Biochemist: The site on the toxin ParE1/3/4 from Hyphomicrobiales mixes greasy helical surface, exposed loop backbone and positively charged side chains. How does a nanobody cover the nonpolar parts while giving the polar groups something in return for the water they lose?

The target sequence is: MRHIRWSTAAEADFDEIITFIAAANHVAAEKIEQLIEDRVDRLRDFPNLGRIGKPENTRELLIIGTPYFAVYILDSDPLVLRILHGAQRWPPTDPE

The starting nanobody is: EVQLVESGGGLVQAGGSLRLSCVASGITISNDVLAWYRQPPGNERDWVATIISGFTMYADSVKGRFTVSRDNAKNTLYLQMNSLEPEDTATYYCWDDDNEIWGQGTLVTVSS

In silico complex, binder last:
Amino acid sequence: MRHIRWSTAAEADFDEIITFIAAANHVAAEKIEQLIEDRVDRLRDFPNLGRIGKPENTRELLIIGTPYFAVYILDSDPLVLRILHGAQRWPPTDPE
Amino acid sequence: EVQLVESGGGLVQAGGSLRLSCVASGITISNDVLAWYRQPPGNERDWVATIISGFTMYADSVKGRFTVSRDNAKNTLYLQMNSLEPEDTATYYCWDDDNEIWGQGTLVTVSS
């Protein structure tokens, strides 16, 4: 059985998104939180669900219904690297 | 029989307005995460707007021009599109996340 792993950066991305929405609407934040978690959890059964990503060996899962996408890699288990807004630059131009 | 049906598309001059409707049947959408997408000719389907319990988000390209809303009594999602540009030409689709269904789309053509 696959386990979905989250990098520290992905956890921070997710927390930032939910905190931003919750400042405006707590109910919306709860719904978006559940939506993102449910869509990422599908990688347990369908690890190739995301499209081939721009950085080598990455994949991108569009989270339909939202402007967000998850960047992940396939190690022995899927590892979520980032949760980004579709308008954000990816990959970053200043790799720090 | 669960479905979403978009309507209100058509041909409009640049600078004009249209209001799209998405009527749900077989389900109640009042508490759902709902979104509008659009697919320009020959291109991928792009996110336009999302509404969740009165919270709204918009793509940068449509902010200030488009407004998403919902009428729970009519079980209908709306997209008010103002100041239309030729780049807004696309087939517009509604999405209900809770039921994971798409509508069939309505074509909007904006002429210069």
């Amino acid at each position: 059985m696959r386990h979905i792993r989250w990098s520290t950066a992905a956890e921070a991305d997710f927390d930032e998104i939910i905190t931003f929405i919750a400042a405006a609407n707590h109910v919306a934040a709860e719904k978006i939180e559940q939506l993102i978690e449910d869509r990422v959890d599908r990688l347990r059964d369908f690890p190739n669900l995301g499209r081939i990503g721009k950085p080598e060996n990455t994949r991108e899962l569009l989270i339909i219904g939202t402007p967000y996408f998850a960047v992940y890699i396939l190690d022995s288990d899927p590892l979520v690297l980032r949760i980004l807004h579709g308008a954000q630059r990816w990959p970053p131009t200043d790799p720090e | 029989e669960v479905q979403l049906v978009e309507s209100g598309g058509g041909l409009v001059q640049a600078g004009g307005s249209l209001r799209l409707s998405c009527v749900a049947s077989g389900i109640t959408i009042s508490n759902d995460v709902l979104a509008w997408y659009r697919q320009p000719p020959g291109n991928e389907r792009d996110w336009v707007a999302t509404i969740i319990s009165g919270f709204t988000m918009y793509a940068d390209s449509v902010k200030g021009r488009f407004t998403v809303s919902r009428d729970n009594a009519k079980n209908t999602l709306y997209l008010q599109m103002n100041s239309l540009e030729p780049e807004d030409t696309a087939t517009y689709y509604c999405w209900d996340d809770d039921n994971e269904i798409w509508g069939q789309g309505t074509l909007v053509t904006v002429s210069s």

Structural biologist: We can compare substitutions, each variant against the reference, meaning the best design so far. All structures and effects here are computed predictions about the interface, not measurements. Numbering runs sequentially along each chain, without an antibody scheme.

At the start, the binder's CDR1 and CDR2 lie along a target helix and its adjoining turn, from Ile21 to Leu35. Framework aromatics meet the target loop from Ile64 to Pro67, and binder acids pair with target Arg39, Arg42 and Arg51.

Biochemist: What does Phe55→Leu do in CDR2?

Structural biologist: Predicted affinity decreases sharply. The phenyl ring rests against target Ile21, Ala24, Asn25 and Ala28, whereas with leucine the complex cannot be placed reliably. Leucine is also hydrophobic, so the ring's breadth and flatness may be what matters.

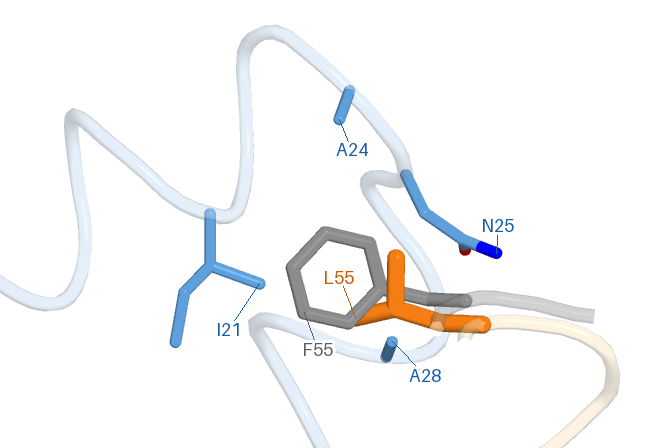
Phe55→Leu near target Ile21, Ala24, Asn25 and Ala28, with the old side chain gray, the new one orange and target residues blue. The close-ups each come from a single predicted structure, whose polar contacts are dashed; the text goes by what most predictions agree on, which may be fewer bonds.

Biochemist: And Ala35→Val, in CDR1?

Structural biologist: Computed binding goes down a long way. Alanine fits against target Gly65, which valine only grazes. Binder Trp47 and Met57 gain contacts, but the hydrogen bonds from binder Tyr37 to the Gly65 backbone and from the Asn31 backbone to target Lys31 disappear. The branched side chain probably forces the surfaces to reseat.

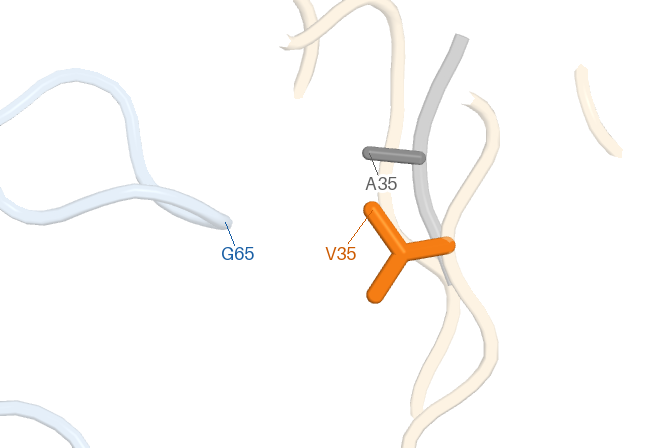
Ala35→Val beside target Gly65.

Biochemist: Suppose Ala35→Ile comes with Ser53→Val in CDR2.

Structural biologist: The pair is predicted to diminish binding greatly. Isoleucine keeps contact with target Gly65, yet binder Tyr37 again loses its hydrogen bond there. Val53 still meets target Val27 but lacks the backbone hydrogen bond serine made to target Asn25. Either substitution could be responsible, though the Tyr37 loss recurs with a bulkier position 35.

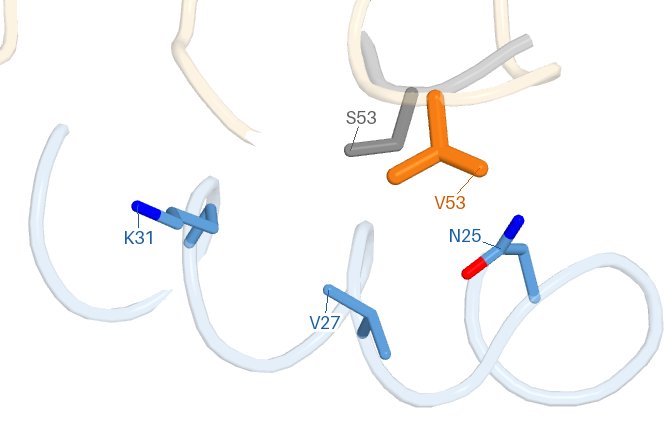
Ser53→Val with target Asn25, Val27 and Lys31.

Biochemist: How about Ser53→Gly together with Asp97→Leu in CDR3?

Structural biologist: Predicted affinity falls steeply. Glycine gives up the hydrogen bond to target Asn25 and the contact with Val27. Leu97 stays against target Leu35 but cannot form aspartate's salt bridge with Arg39. New contacts, including a salt bridge from binder Asp98 to target Lys31, apparently fail to compensate.

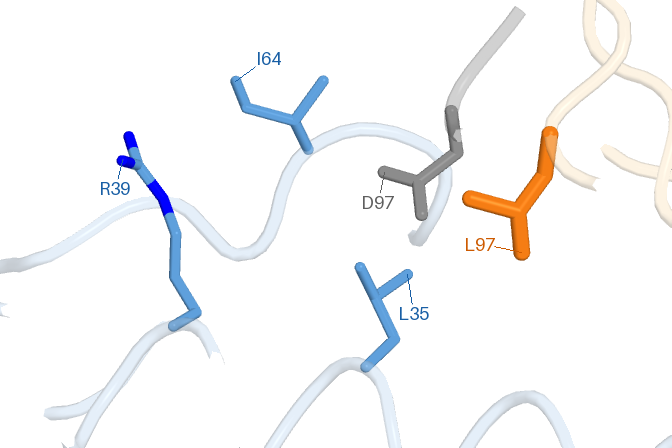
Asp97→Leu with target Leu35, Arg39 and Ile64.

Biochemist: What about Asp97→Leu alone?

Structural biologist: By itself it is predicted to impair binding severely. The bridge to target Arg39 goes, as does the one from binder Glu100 to target Arg42, although Asp98 again finds target Lys31. Leucine might seem a natural neighbour for target Leu35, but this position appears to need the charge more.

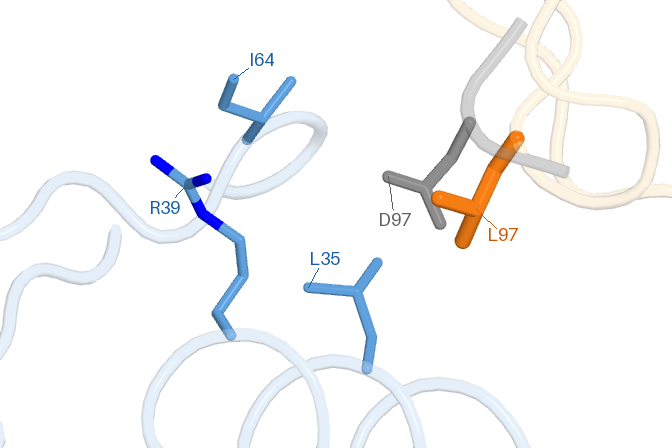
Asp97→Leu as a single substitution, near target Leu35, Arg39 and Ile64.

Biochemist: Back in CDR2, what follows from Gly54→Arg?

Structural biologist: A large drop in computed binding. Glycine just brushes target Asn25, and arginine finds no lasting partner. Meanwhile, binder Ser53 loses its hold on target Asn25 and Val27. Glycine allows backbone angles that other residues resist, so it may shape this turn for its neighbour.

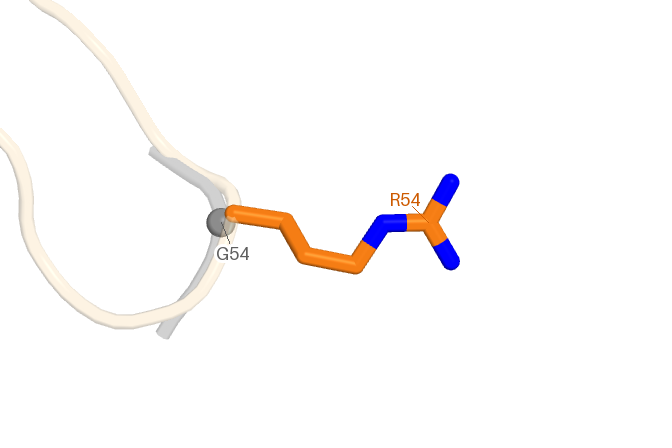
Gly54→Arg, with no target residue close enough to be drawn.

Biochemist: What happens with Ser53→Asp?

Structural biologist: Predicted affinity increases, and this variant becomes the reference. Aspartate keeps the backbone hydrogen bond to target Asn25 and the contact with Val27, and adds a second hydrogen bond to Asn25. A carboxylate is a good acceptor, and that extra bond plausibly explains the gain.

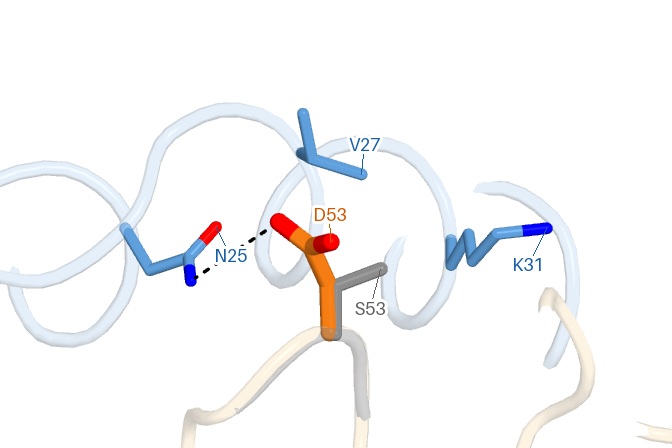
Ser53→Asp with target Asn25, Val27 and Lys31.

Biochemist: With Asp53 in place, how does Phe55→Thr fare?

Structural biologist: It is predicted to diminish binding substantially. Threonine hydrogen-bonds to target Asn25 but abandons the ring's packing across Ile21, Ala24, Asn25 and Ala28. One polar bond seems a poor exchange for covering that mostly nonpolar patch.

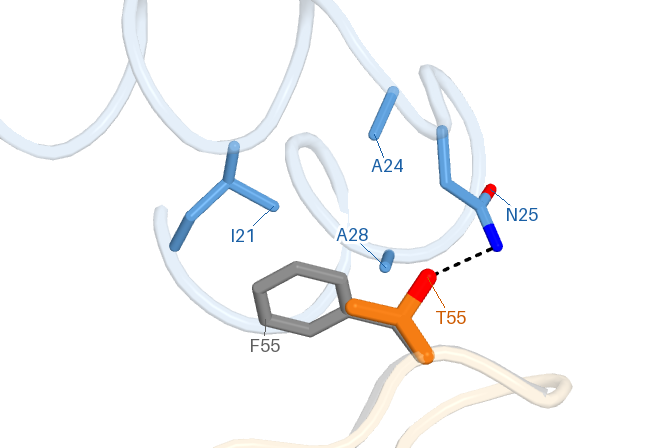
Phe55→Thr with target Ile21, Ala24, Asn25 and Ala28.

Biochemist: And Asn31→Asp in CDR1?

Structural biologist: Computed binding is essentially unchanged, so the reference keeps asparagine. Both residues hydrogen-bond to target Lys31 through backbone, and the new charge forms no salt bridge. That would explain why the side chain swap matters so little.

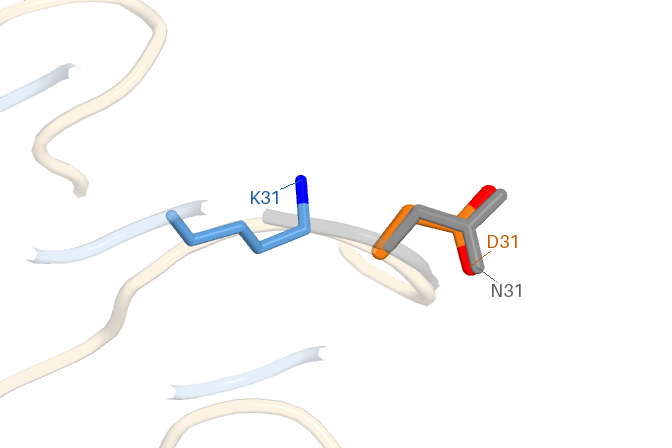
Asn31→Asp beside target Lys31.

Biochemist: What about Glu100→Asp in CDR3?

Structural biologist: Predicted affinity decreases markedly. Glutamate forms a salt bridge with target Arg42, while aspartate holds no consistent contact with the toxin. Binder Trp102 also leaves target Ile64. The charge is the same, so the likely problem is reach: aspartate is one methylene shorter.

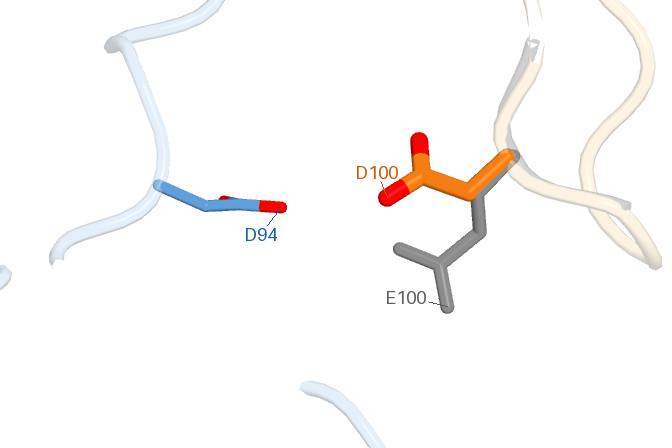
Glu100→Asp with target Asp94 drawn and the old binder laid onto the new pose.

Biochemist: Take Val33→Ile in CDR1 with Ile52→Val in CDR2.

Structural biologist: Together they are predicted to boost binding, and both enter the reference alongside Asp53. Ile33 retains target Lys31 and Leu35 and now reaches Ile32 too. Val52, though smaller, keeps isoleucine's contacts with target Ala28, Lys31 and Ile32. Moving a carbon from one position to the other may fit the helix better, but neither substitution can be credited alone.

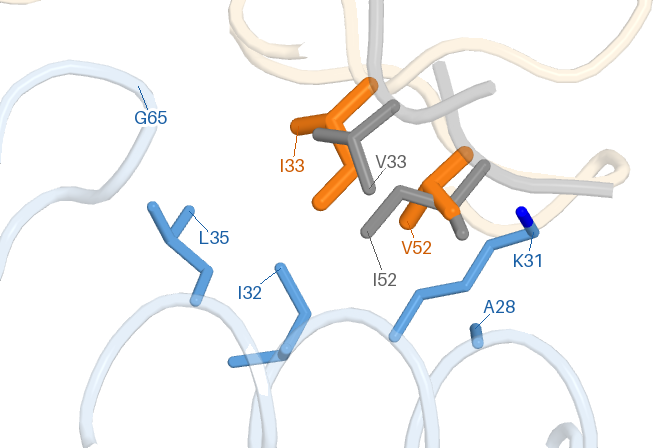
Ile52→Val and Val33→Ile with target Ala28, Lys31, Ile32, Leu35 and Gly65.

Biochemist: How do Asp53→Val and Phe55→Tyr do against that reference?

Structural biologist: Computed binding goes down. Tyrosine preserves the ring's contacts. Valine keeps the backbone hydrogen bond to target Asn25, still meets Val27 and adds Lys31, but loses the second bond to Asn25. That loss is a plausible cause, although tyrosine's hydroxyl could carry its own cost.

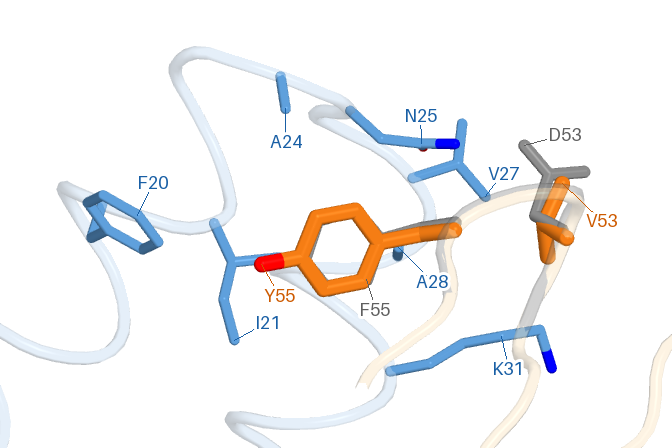
Phe55→Tyr and Asp53→Val with target Phe20, Ile21, Ala24, Asn25, Val27, Ala28 and Lys31.

Biochemist: And Asp53→Thr combined with Glu100→Gln?

Structural biologist: This combination is predicted to impair binding heavily. Threonine keeps a hydrogen bond to target Asn25 and the Val27 contact, but the backbone bond is gone. Glutamine has glutamate's length without its charge, and merely skims target Arg39 and Arg42. Both losses may contribute.

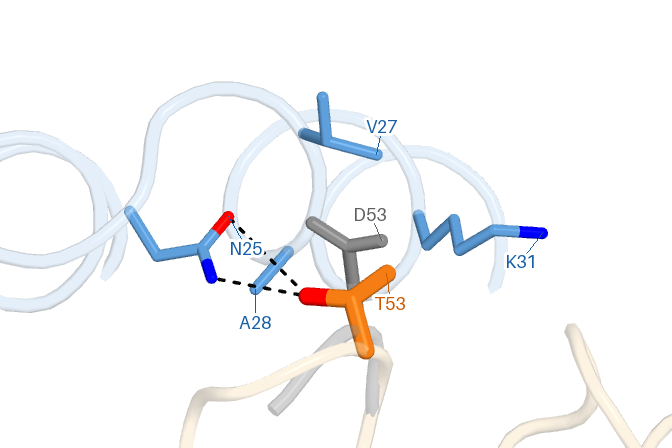
Asp53→Thr with target Asn25, Val27, Ala28 and Lys31.

Biochemist: What if Glu100→Gln is paired with Ala35→Glu?

Structural biologist: Predicted affinity drops drastically. No dependable arrangement of the complex emerges, so there are no new contacts to interpret. I would suspect both a long, charged side chain in alanine's snug place against target Gly65 and the removal of the charge that paired with target Arg42.

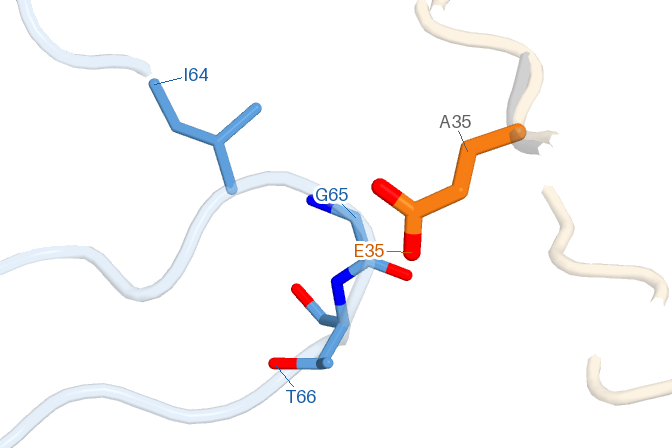
Ala35→Glu with target Ile64, Gly65 and Thr66, the variant laid onto the earlier design's pose.

Biochemist: What is the effect of Trp95→Phe in CDR3?

Structural biologist: It is predicted to diminish binding. Phenylalanine still lies against target Ile64 and even adds Gly65, so the contacts alone don't explain the decline. The larger indole may simply cover Ile64 more fully.

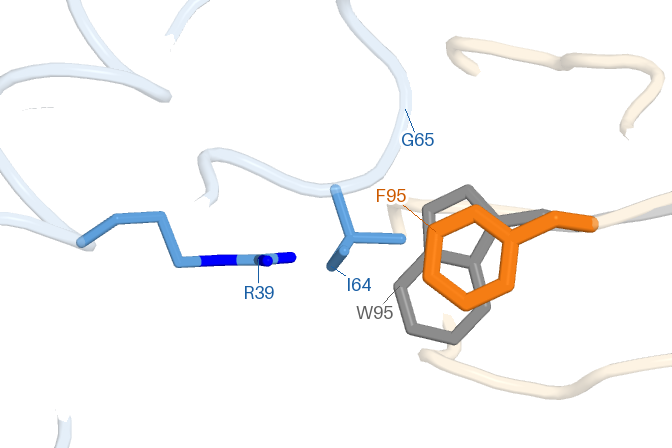
Trp95→Phe with target Arg39, Ile64 and Gly65.

Biochemist: And Thr28→Asn in CDR1?

Structural biologist: Predicted affinity stays about level, and the reference stands. Neither residue engages the toxin persistently, which fits a polar position outside the interface.

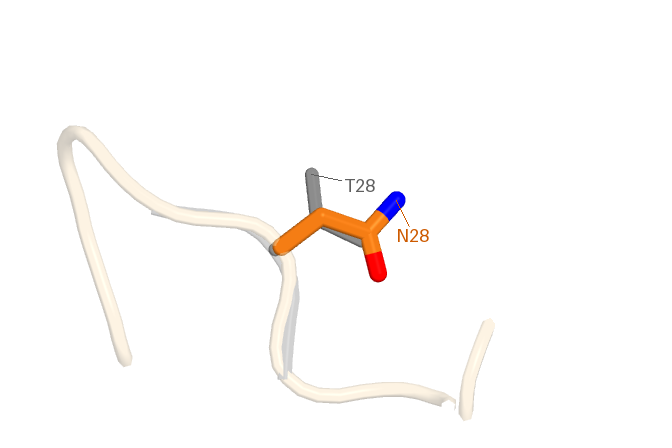
Thr28→Asn, with no target residue near enough to be drawn.

Biochemist: What comes of Ile33→Ala with Asp97→Asn?

Structural biologist: Computed binding goes down. Alanine loses target Ile32 and makes only glancing contact with Lys31 and Leu35. Asparagine stays against target Leu35 but drops the Arg39 salt bridge, while binder Asp98 pairs with target Lys31. Thinner packing and the missing charge are both plausible causes, and this variant cannot separate them.

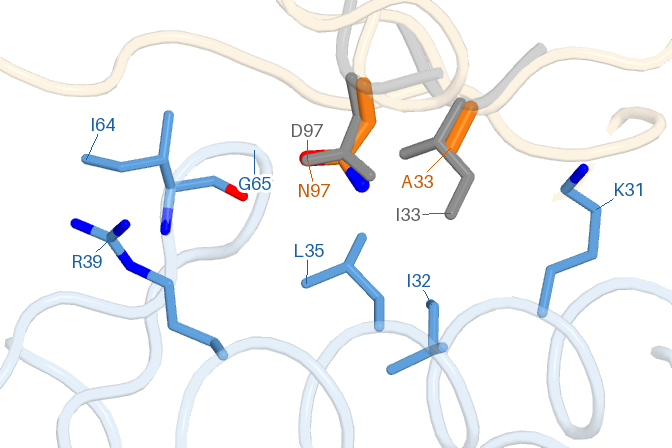
Ile33→Ala and Asp97→Asn with target Lys31, Ile32, Leu35, Arg39, Ile64 and Gly65.

Biochemist: Which design is best overall?

Structural biologist: The one carrying Val33→Ile, Ile52→Val and Ser53→Asp. It is predicted to improve binding greatly over the starting nanobody, and its interface is modelled with confidence.

Its sequence is: EVQLVESGGGLVQAGGSLRLSCVASGITISNDILAWYRQPPGNERDWVATIVDGFTMYADSVKGRFTVSRDNAKNTLYLQMNSLEPEDTATYYCWDDDNEIWGQGTLVTVSS

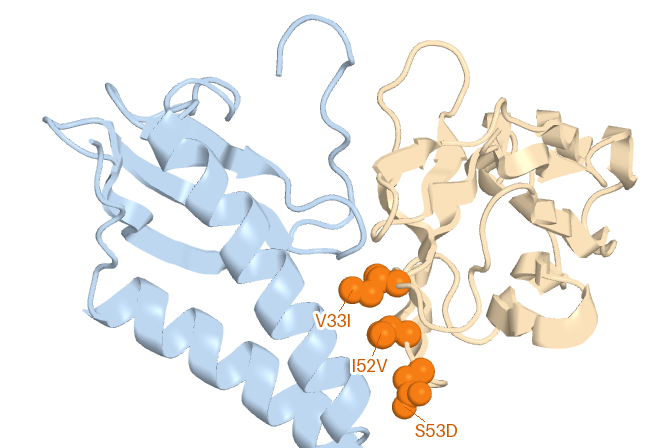
The whole final complex, with the target pale blue, the binder pale orange and the side chains that differ from the start as orange spheres.

Biochemist: So what does this target want from a binder?

Structural biologist: Along the target helix, the predictions favor a broad aromatic ring at binder position 55 over target Ile21, Ala24 and Ala28, and the branched hydrophobic pair Ile33 and Val52 against the stretch from Ala28 to Leu35. They favor binder Asp53 bonding to target Asn25, with glycine kept at 54.

At the target's Ile64 to Pro67 loop, they favor a small Ala35 on the binder, leaving Tyr37 and Thr50 to hydrogen-bond to the Gly65 backbone, and tryptophan at 95 against Ile64. Binder Trp47, Met57 and Trp102 complete that packing, and Glu44 pairs with target Arg51, though no variant alters these four.

For the other arginines, they favor acids that reach: binder Asp97 for target Arg39 and Glu100 for target Arg42. Binder positions 28 and 31 tolerate the conservative polar swaps examined. The changes to avoid, on these predictions, are adding bulk at 35, replacing the glycine at 54 with a large residue, giving up the ring at 55, shortening Glu100, and neutralizing the acids that meet the toxin's arginines.